# Fitting a Helix to a Greasy, Charged Groove

The target is a DUF1232 domain-containing protein from Verrucomicrobiota. Its binding site poses a mixed chemical problem. Leu48, Phe107, Leu110, Leu129, Leu133 and Ile134 offer greasy surface, while acidic Asp34, Glu125 and Asp130 and basic Arg44, Lys114 and Arg118 sit close by. A binder must cover the grease without leaving charges badly matched.

Target sequence: MTAPMTAPQKRPGASGPSVPQTLDHYLSANHRDDIVGTLEYLERGSALVTPDAIQGLRRLRPALQAKIARIDSSDHLRQRLDLLALYFDEACRDGTTGTPPHCDVTFALLYFLKGFDRIPDSVPEIGLLDDALIVQTVLQRHATTLRAHWLRQRRSWPAEL

The starting binder is a 72-residue minibinder with three helices. Helix 1 makes most of the contacts, and helices 2 and 3 add a few at the edges.

Starting binder: SRLDDVIFAIRARLRVYLLAKRGMKEEGRRYLRRVVKAIENASPELRELVREHFRKYKEKYPDVMGEEFPSQ

A model of the two together, with the target as the first chain:
């Protein structure tokens, strides 16, 4: 077992899919304080998601996709980002922008993209953990709404969520 | 933009917090120094936004969050 929560690591060990269990373990076990604190950040950022910010992400959608694609397709963060990006696209087409789920999703995607602002280089010690925490917080907060949307689109909800 | 500035401040704060919580104090201090350097020539508005985000949690992790960020 790789111990990704004790120190920065290059990659999970050579053994199979330990990453999903490790991420779920980190986010579920005694991390409620992290979720509560992340909700505060999310609320502050989501409040600034205006129609202009949504249009901005639409224009940067190819850049977002290119950045998501740098993550291995089997990675659970990649799968969550793909899910949020799809919801973003479909909410934009449906005209249901500006709802709390849509604003939170938009903020999480903008946070991940990083291309809008000056940002220190990668932090190997935490990797994408901050991104994963924000993404997971949005998914947990809006699970009912997102699952309902998936059902309306005749899609299976990913089992690993 | 204002949203971009808030994203920067939240990321800076959240990353230092995560390092501090995981007991990686030196890594947290190093990252904070990089944040301070990254904004040294930024607008007064961005600098204050970043400072505001750190002020709220300074008491939880003073070894990391308070040492390298000037209070002004």
């Amino acid at each position: 077992m790789t111990a990704p929560m004790t120190a920065p690591q290059k990659r999970p060990g050579a053994s199979g899919p330990s990453v999903p269990q490790t991420l779920d373990h980190y986010l579920s076990a005694n991390h409620r304080d992290d979720i509560v604190g992340t909700l505060e950040y999310l609320e502050r950022g989501s409040a600034l998601v205006t129609p202009d910010a949504i249009q901005g992400l639409r224009r940067l959608r190819p850049a977002l996709q290119a950045k998501i694609a740098r993550i291995d397709s089997s990675d659970h963060l990649r799968q969550r980002l793909d899910l949020l990006a799809l919801y973003f696209d479909e909410a934009c087409r449906d005209g249901t922008t500006g709802t709390p789920p849509h604003c939170d999703v938009t903020f999480a995607l903008l946070y991940f993209l990083k291309g809008f602002d000056r940002i220190p280089d990668s932090v190997p010690e935490i990797g994408l953990l901050d991104d994963a925490l924000i993404v997971q917080t949005v998914l947990q907060r809006h699970a009912t709404t997102l699952r309902a949307h998936w059902l309306r689109q005749r899609r299976s909800w990913p089992a690993e969520l | 933009s204002r949203l971009d500035d808030v994203i920067f401040a939240i990321r800076a704060r959240l990353r230092v917090y995560l390092l501090a919580k995981r007991g990686m104090k030196e890594e947290g201090r190093r990252y904070l120094r990089r944040v301070v350097k990254a904004i040294e020539n930024a607008s007064p508005e961005l600098r204050e936004l970043v400072r505001e985000h750190f002020r709220k949690y300074k008491e939880k992790y003073p070894d990391v969050m308070g040492e390298e960020f000037p209070s002004q």

All structures and rankings here are computed, by comparing the interfaces a model predicts, and nothing is measured. Each mutant is built on the reference, the best design so far.

## 1. Leu14Arg

Q: Leu14, in helix 1 of the binder, packs against target Asp130 and Ile134. What happens when it becomes a long, positively charged arginine?

A: The mutant ranks far worse, so the reference stays as it is. Arg14 hydrogen-bonds to target Thr38, but the packing on Asp130 and Ile134 is gone. Probably one polar contact doesn't repay the lost greasy one.

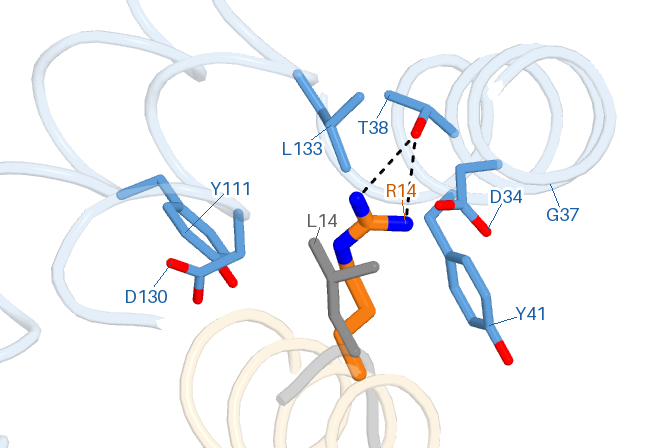
Leu14Arg, with the old side chain in gray, the new one in orange and target residues including Thr38, Asp130 and Leu133 in blue. Throughout, dashed lines are the polar contacts of just the one model drawn; some don't hold up in repeat predictions, and the text doesn't count them.

## 2. Arg2Gln, Ile7Val and Phe8Gly

Q: These three mutations fall near the start of helix 1. Arg2 packs on target Leu48, Ile7 on Phe107, Leu110 and Tyr111, and Phe8 on Asp117, Arg118 and Ile119. Can the helix do with less side chain here?

A: This mutant also ranks far worse, and the reference is unchanged. The model no longer settles on a reliable placement, so there are no new contacts to read. Lost bulk is a likely factor, since Phe8Gly removes a whole aromatic ring, but the three effects can't be separated.

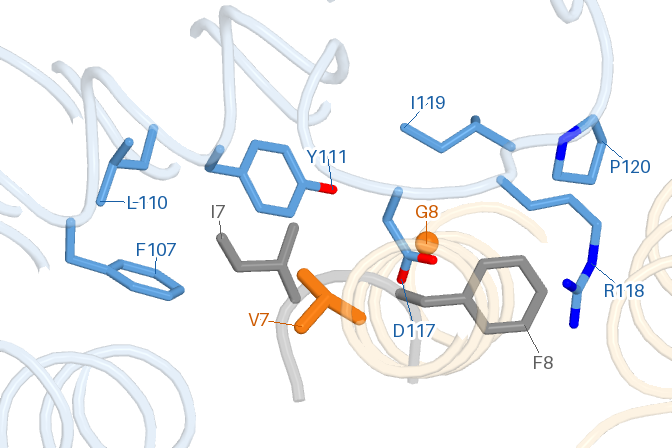
Ile7Val and Phe8Gly, laid onto the earlier design's pose, near target Phe107, Leu110, Tyr111 and Ile119.

## 3. Leu14Gln, Arg15Tyr and Arg22His

Q: Leu14 still packs on target Asp130 and Ile134. Its neighbor Arg15 touches Val123 and Ile126 and forms a salt bridge with Asp130, while Arg22, further along helix 1, packs on Leu129. How does a more neutral set fare?

A: It ranks worse, and the reference holds. Gln14 packs on Tyr41 and hydrogen-bonds to Asp130, Tyr15 packs on Phe116, Ile126 and Gly127, and His22 moves to Tyr26 and Ile126. The loss of Arg15's charge pairing with Asp130 may contribute, though the mutations aren't tested apart.

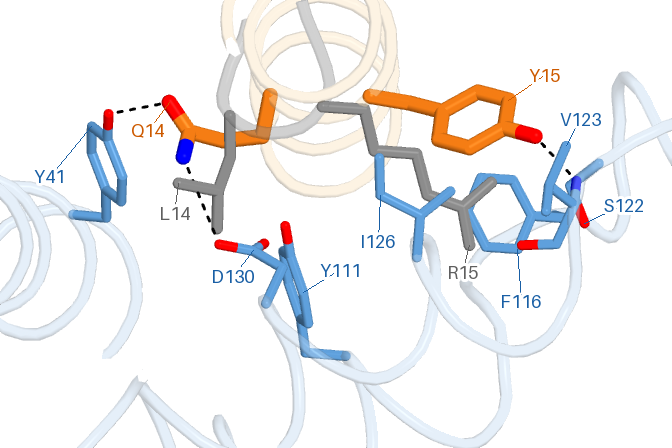
Leu14Gln and Arg15Tyr near target Tyr41, Phe116, Ile126 and Asp130.

## 4. Arg13Tyr, Leu14Met and Glu52Asp

Q: Arg13 packs on target Tyr41, Leu14 on Asp130 and Ile134, and Glu52, in helix 3, forms a salt bridge with Arg44. Two of these mutations are mild: methionine is still greasy, and aspartate is still acidic. Is the set tolerated?

A: It ranks far worse, and nothing carries forward. The predicted placement becomes unreliable, so the contacts can't say which mutation matters most.

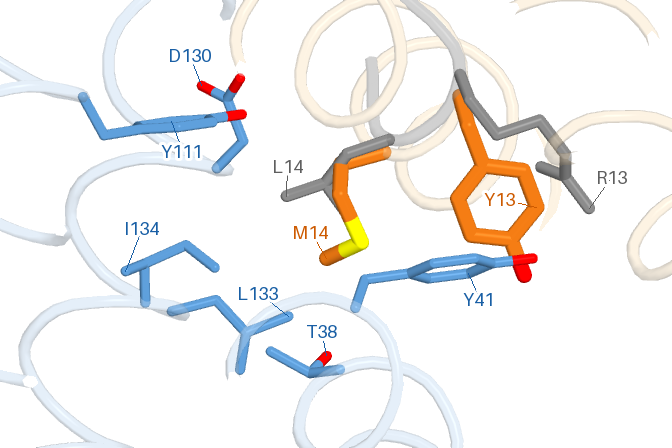
Arg13Tyr and Leu14Met near target Thr38, Tyr41, Asp130 and Ile134.

## 5. Ile10Thr

Q: Ile10 lies mid-helix 1 and packs on target Tyr41 and Phe107. Threonine is smaller and more polar. Does the exchange help or hurt?

A: The mutant ranks better and becomes the new reference. Thr10 packs on Tyr111 instead. Elsewhere, binder Arg15 gains a hydrogen bond to the backbone of Pro120, and Arg34 now packs on Pro120. Perhaps the smaller side chain lets the helix settle more favorably, but the contacts alone don't prove it.

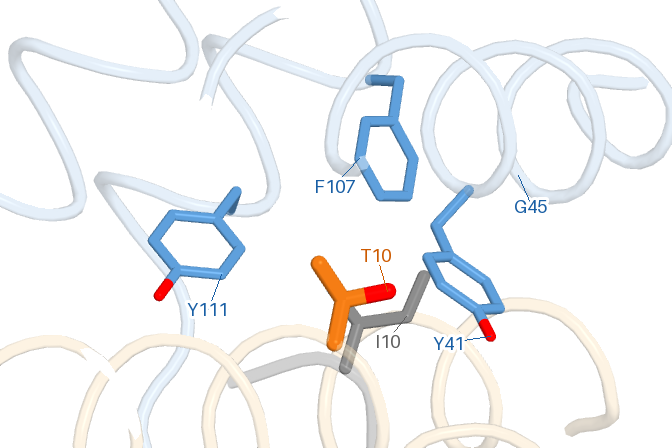
Ile10Thr near target Tyr41, Gly45, Phe107 and Tyr111.

## 6. Arg34Leu, His53Tyr and Tyr57Pro

Q: Arg34, in helix 2, packs on target Pro120. In helix 3, His53 packs on Tyr41, and Tyr57 makes only faint contact with Gly37. What do these three mutations do together?

A: They bring a predicted gain, and all three join the reference. Leu34 keeps the contact with Pro120. Tyr53 packs on both Tyr41 and Arg44 and hydrogen-bonds to Arg44, whereas Pro57 has no steady contact. The new tyrosine contacts are a plausible source of the gain, but no mutant isolates them.

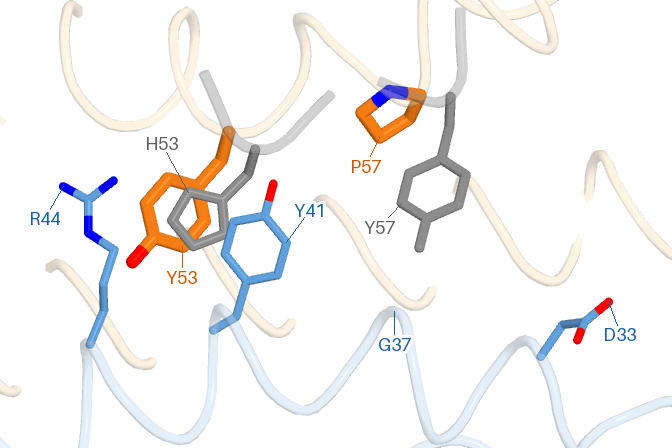
His53Tyr and Tyr57Pro near target Gly37, Tyr41 and Arg44.

## 7. Glu52Ile

Q: Glu52 in helix 3 forms a salt bridge with target Arg44. How much does the ranking depend on it once a greasy isoleucine takes its place?

A: Hardly at all: the mutant ranks level with the reference, which is kept. Ile52 makes only slight contact with Arg44, and Tyr53 loses its hydrogen bond to the same residue. This suggests that these polar links to Arg44 add little in the model.

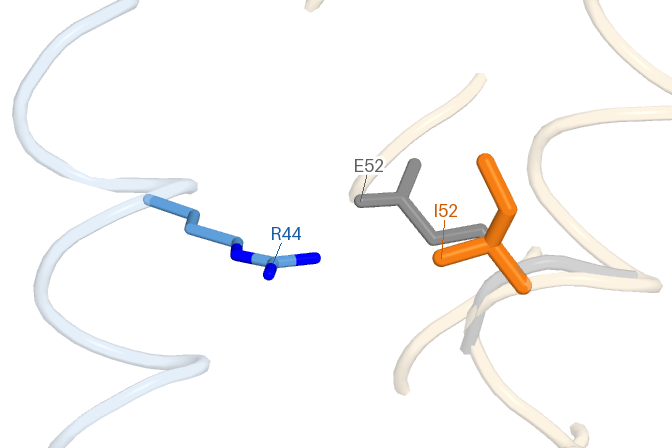
Glu52Ile near target Arg44.

## 8. Thr10Phe, Leu14Tyr and Leu19Arg

Q: Three helix 1 positions change at once. Thr10 packs on target Tyr111, Leu14 on Asp130 and Ile134, and Leu19 on Val123, Glu125 and Ile126. Do two aromatic rings and a positive charge improve the fit?

A: The mutant ranks far worse, and the reference remains. Yet contacts are plentiful: Phe10 reaches Thr38, Tyr41, Tyr111 and Ile134, Tyr14 packs on Asp130 and Leu133, and Arg19 pairs with Asp121 while touching Ile126. The added bulk may disturb the fit nearby, as Leu3, Ile7 and Phe8 each lose a contact. The blame can't be divided.

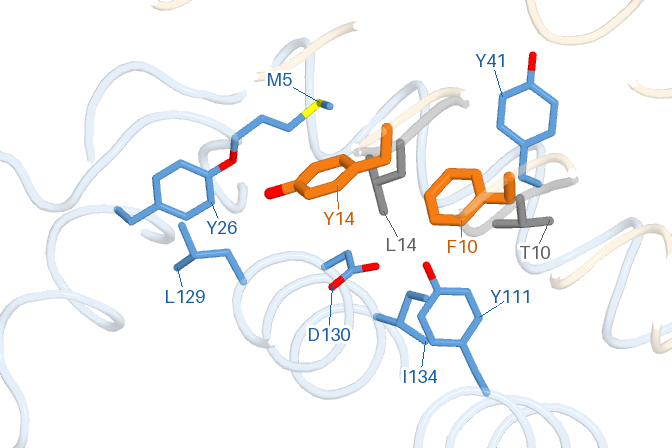
Thr10Phe and Leu14Tyr near target Tyr41, Tyr111, Asp130 and Ile134.

## 9. Asp4Glu

Q: Asp4, early in helix 1, forms a salt bridge with target Lys114. Does a slightly longer acid make any difference?

A: The ranking is essentially unchanged, and the reference keeps Asp4. Glu4 forms the same salt bridge, which fits the idea that the negative charge matters more here than the exact length.

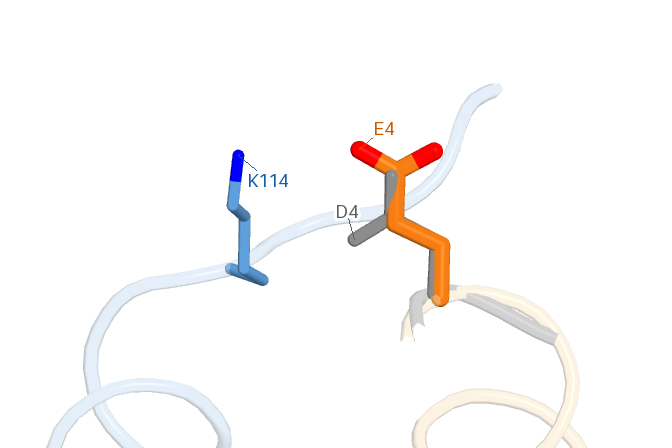
Asp4Glu near target Lys114.

## 10. Leu3Glu, Arg13Met and Met24Tyr

Q: Leu3 packs on target Leu48, Val49 and Phe107. Arg13 packs on Tyr41 and hydrogen-bonds to it, and Met24, in the loop after helix 1, packs on Glu125. What follows when all three change?

A: A large predicted loss follows, and the reference stands. The binder shifts in its pose. Glu3 hydrogen-bonds to Thr50 but leaves its greasy partners, Met13 keeps only the packing on Tyr41, and Tyr24 finds no steady contact. A charged residue in place of Leu3 is a likely contributor, though not a proven one.

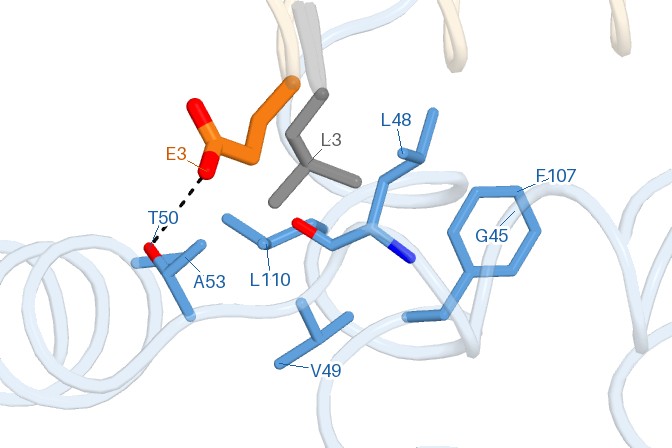
Leu3Glu near target Leu48, Val49, Thr50 and Phe107.

## 11. Leu3Met, Ile7Phe and Phe8Ser

Q: Leu3 packs on target Leu48, Val49 and Phe107, Ile7 on Phe107, Leu110, Tyr111 and Phe116, and Phe8 on Phe116 and Ile119. Two mutations stay greasy and one turns small and polar. Will the surface accept them?

A: The mutant falls far behind the reference, which is kept. Met3 no longer packs on Phe107, Phe7 loses Phe116, and Ser8 retains only Ile119. The reduced greasy contact may explain the drop, but the share of each mutation is unknown.

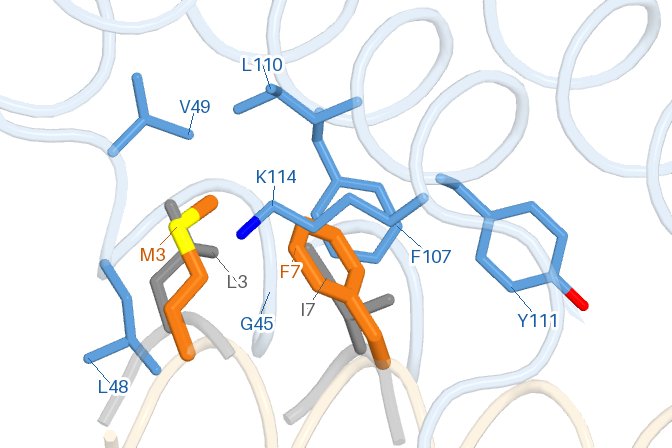
Leu3Met and Ile7Phe near target Leu48, Val49, Phe107, Leu110 and Tyr111.

## 12. Leu18Glu

Q: Leu18, in helix 1, packs on target Ile126, Leu129, Asp130 and Leu133. What does a negative charge do in that setting?

A: It ranks far worse, and the mutation is dropped. The model finds no dependable placement. A likely reason is that glutamate suits neither the greasy residues nor the like charge of Asp130.

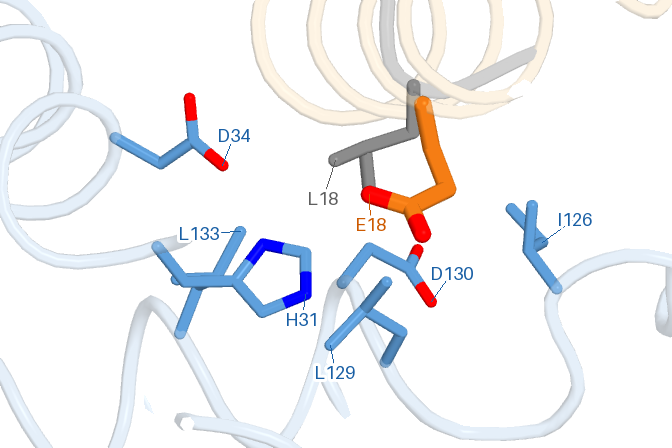
Leu18Glu, laid onto the earlier design's pose, near target Ile126, Leu129, Asp130 and Leu133.

## 13. Leu3Lys, Arg30Lys and Glu52Ser

Q: Leu3 packs on target Leu48, Val49 and Phe107, Arg30 in helix 2 lies only loosely near Glu125, and Glu52 forms its salt bridge with Arg44. How does this trio rank?

A: Far worse, so the reference is untouched. Again no trustworthy placement emerges. Putting a charge where Leu3 met greasy residues is a reasonable suspect, but the mutations arrive together.

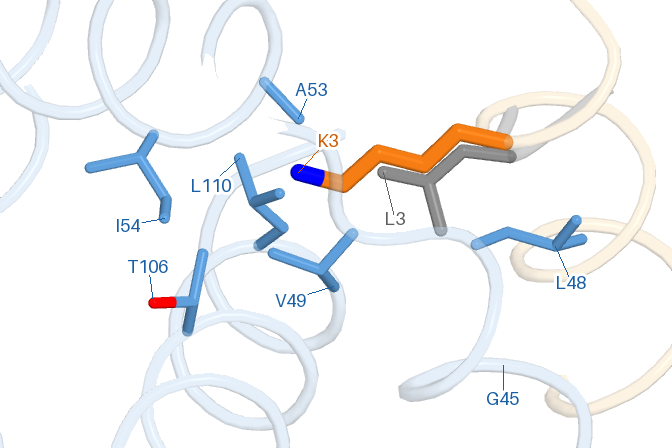
Leu3Lys, laid onto the earlier design's pose, near target Leu48, Val49 and Leu110.

## 14. Lys21Asn

Q: Lys21, late in helix 1, forms a salt bridge with target Asp34 and hydrogen-bonds to the backbone of Asn30. Can a short, neutral asparagine stand in?

A: The two rank about equally, and the reference retains Lys21. Asn21 packs on Tyr26 and hydrogen-bonds to it, while Tyr53 loses its hydrogen bond to Arg44. The new contact may offset the lost charge pairing.

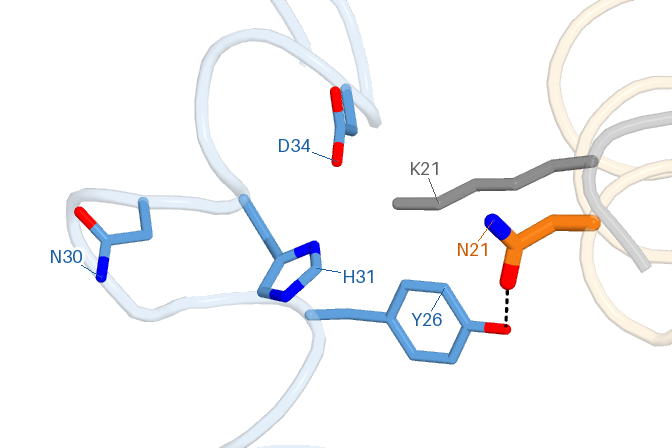
Lys21Asn near target Tyr26, Asn30 and Asp34.

## 15. Leu14Glu

Q: Leu14 packs on target Asp130 and Ile134. What is the effect of a glutamate here, with no other mutation?

A: The mutant ranks far worse and is set aside, with no reliable placement. Glutamate gives up leucine's greasy character and brings a negative charge close to Asp130, which probably repels it.

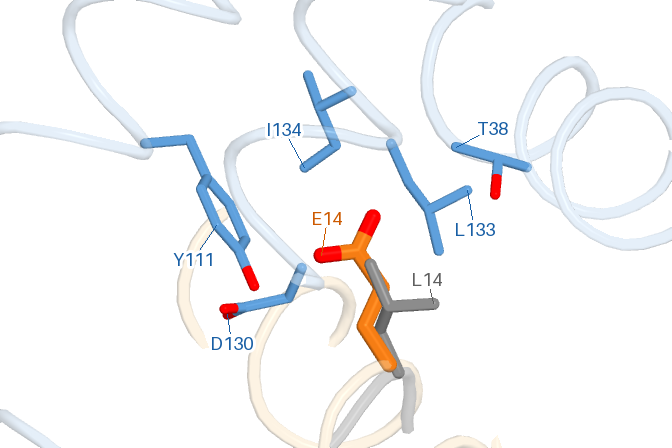
Leu14Glu, laid onto the earlier design's pose, near target Thr38, Asp130, Leu133 and Ile134.

## 16. Arg15Asn, Leu19Tyr and Tyr53Glu

Q: Arg15 forms a salt bridge with target Asp130, hydrogen-bonds to the backbone of Pro120 and Asp121, and packs on Val123 and Ile126. Leu19 packs on Val123, Glu125 and Ile126, and Tyr53 on Tyr41 and Arg44. Do their replacements hold the interface?

A: Not as well: the mutant ranks worse, and the reference stays. Asn15 keeps only a hydrogen bond to Asp130. Tyr19 still packs on Val123 and Ile126, and Glu53 forms a salt bridge with Arg44. The shorter, uncharged Asn15 may account for part of the loss.

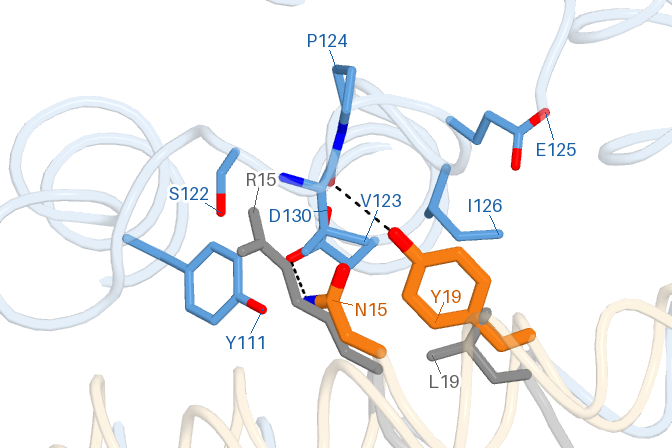
Arg15Asn and Leu19Tyr near target Val123, Glu125, Ile126 and Asp130.

## The best design

The overall best is the reference from mutant 6, carrying Ile10Thr, Arg34Leu, His53Tyr and Tyr57Pro. It ranks far better than the starting binder, with a confidently predicted interface. Whether it binds in reality is unknown.

Final binder: SRLDDVIFATRARLRVYLLAKRGMKEEGRRYLRLVVKAIENASPELRELVREYFRKPKEKYPDVMGEEFPSQ

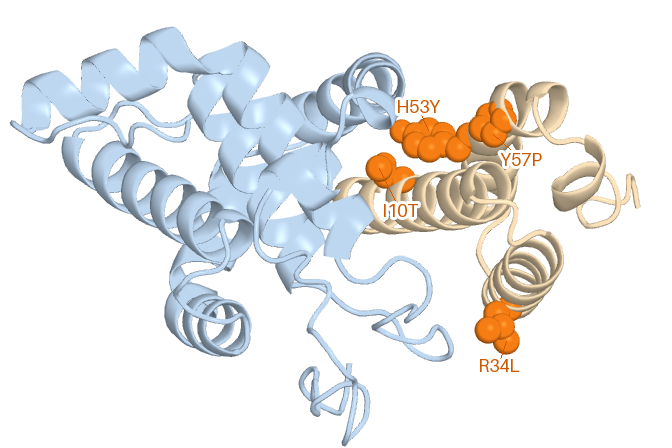
The whole final complex, with the target in pale blue, the binder in pale orange and the side chains that differ from the start as orange spheres.

## What this target wants from a binder

The predictions favor a helix 1 that keeps its greasy face. The clearest evidence is at Leu14 and Leu18, which meet target Asp130 along with Ile134 or Leu129 and Leu133. A charge at either position, tested alone, ranks far worse. Glutamine, methionine and tyrosine at position 14 appear only in losing groups, so leucine is the safest choice there, with some doubt about the others.

Leu3, Ile7 and Phe8 cover Leu48, Phe107, Leu110 and Phe116. Every mutant that changes them ranks far worse, but always with several mutations together, so keeping them greasy is sensible rather than proven. The same caution applies to Leu19, near Val123 and Ile126, and to Arg15, whose positive charge suits Asp130.

Position 10 favors small threonine over isoleucine. Tyrosine at position 53, beside Tyr41 and Arg44, and leucine at 34, against Pro120, belong to a winning group, though neither is tested alone.

The edge is more forgiving. Position 4 accepts either acid opposite Lys114, and single mutations at Lys21 and Glu52 leave the ranking about the same despite losing a salt bridge. The predictions therefore favor protecting the greasy core first, avoiding charges at positions 14 and 18, and treating the outer salt bridges as places to experiment.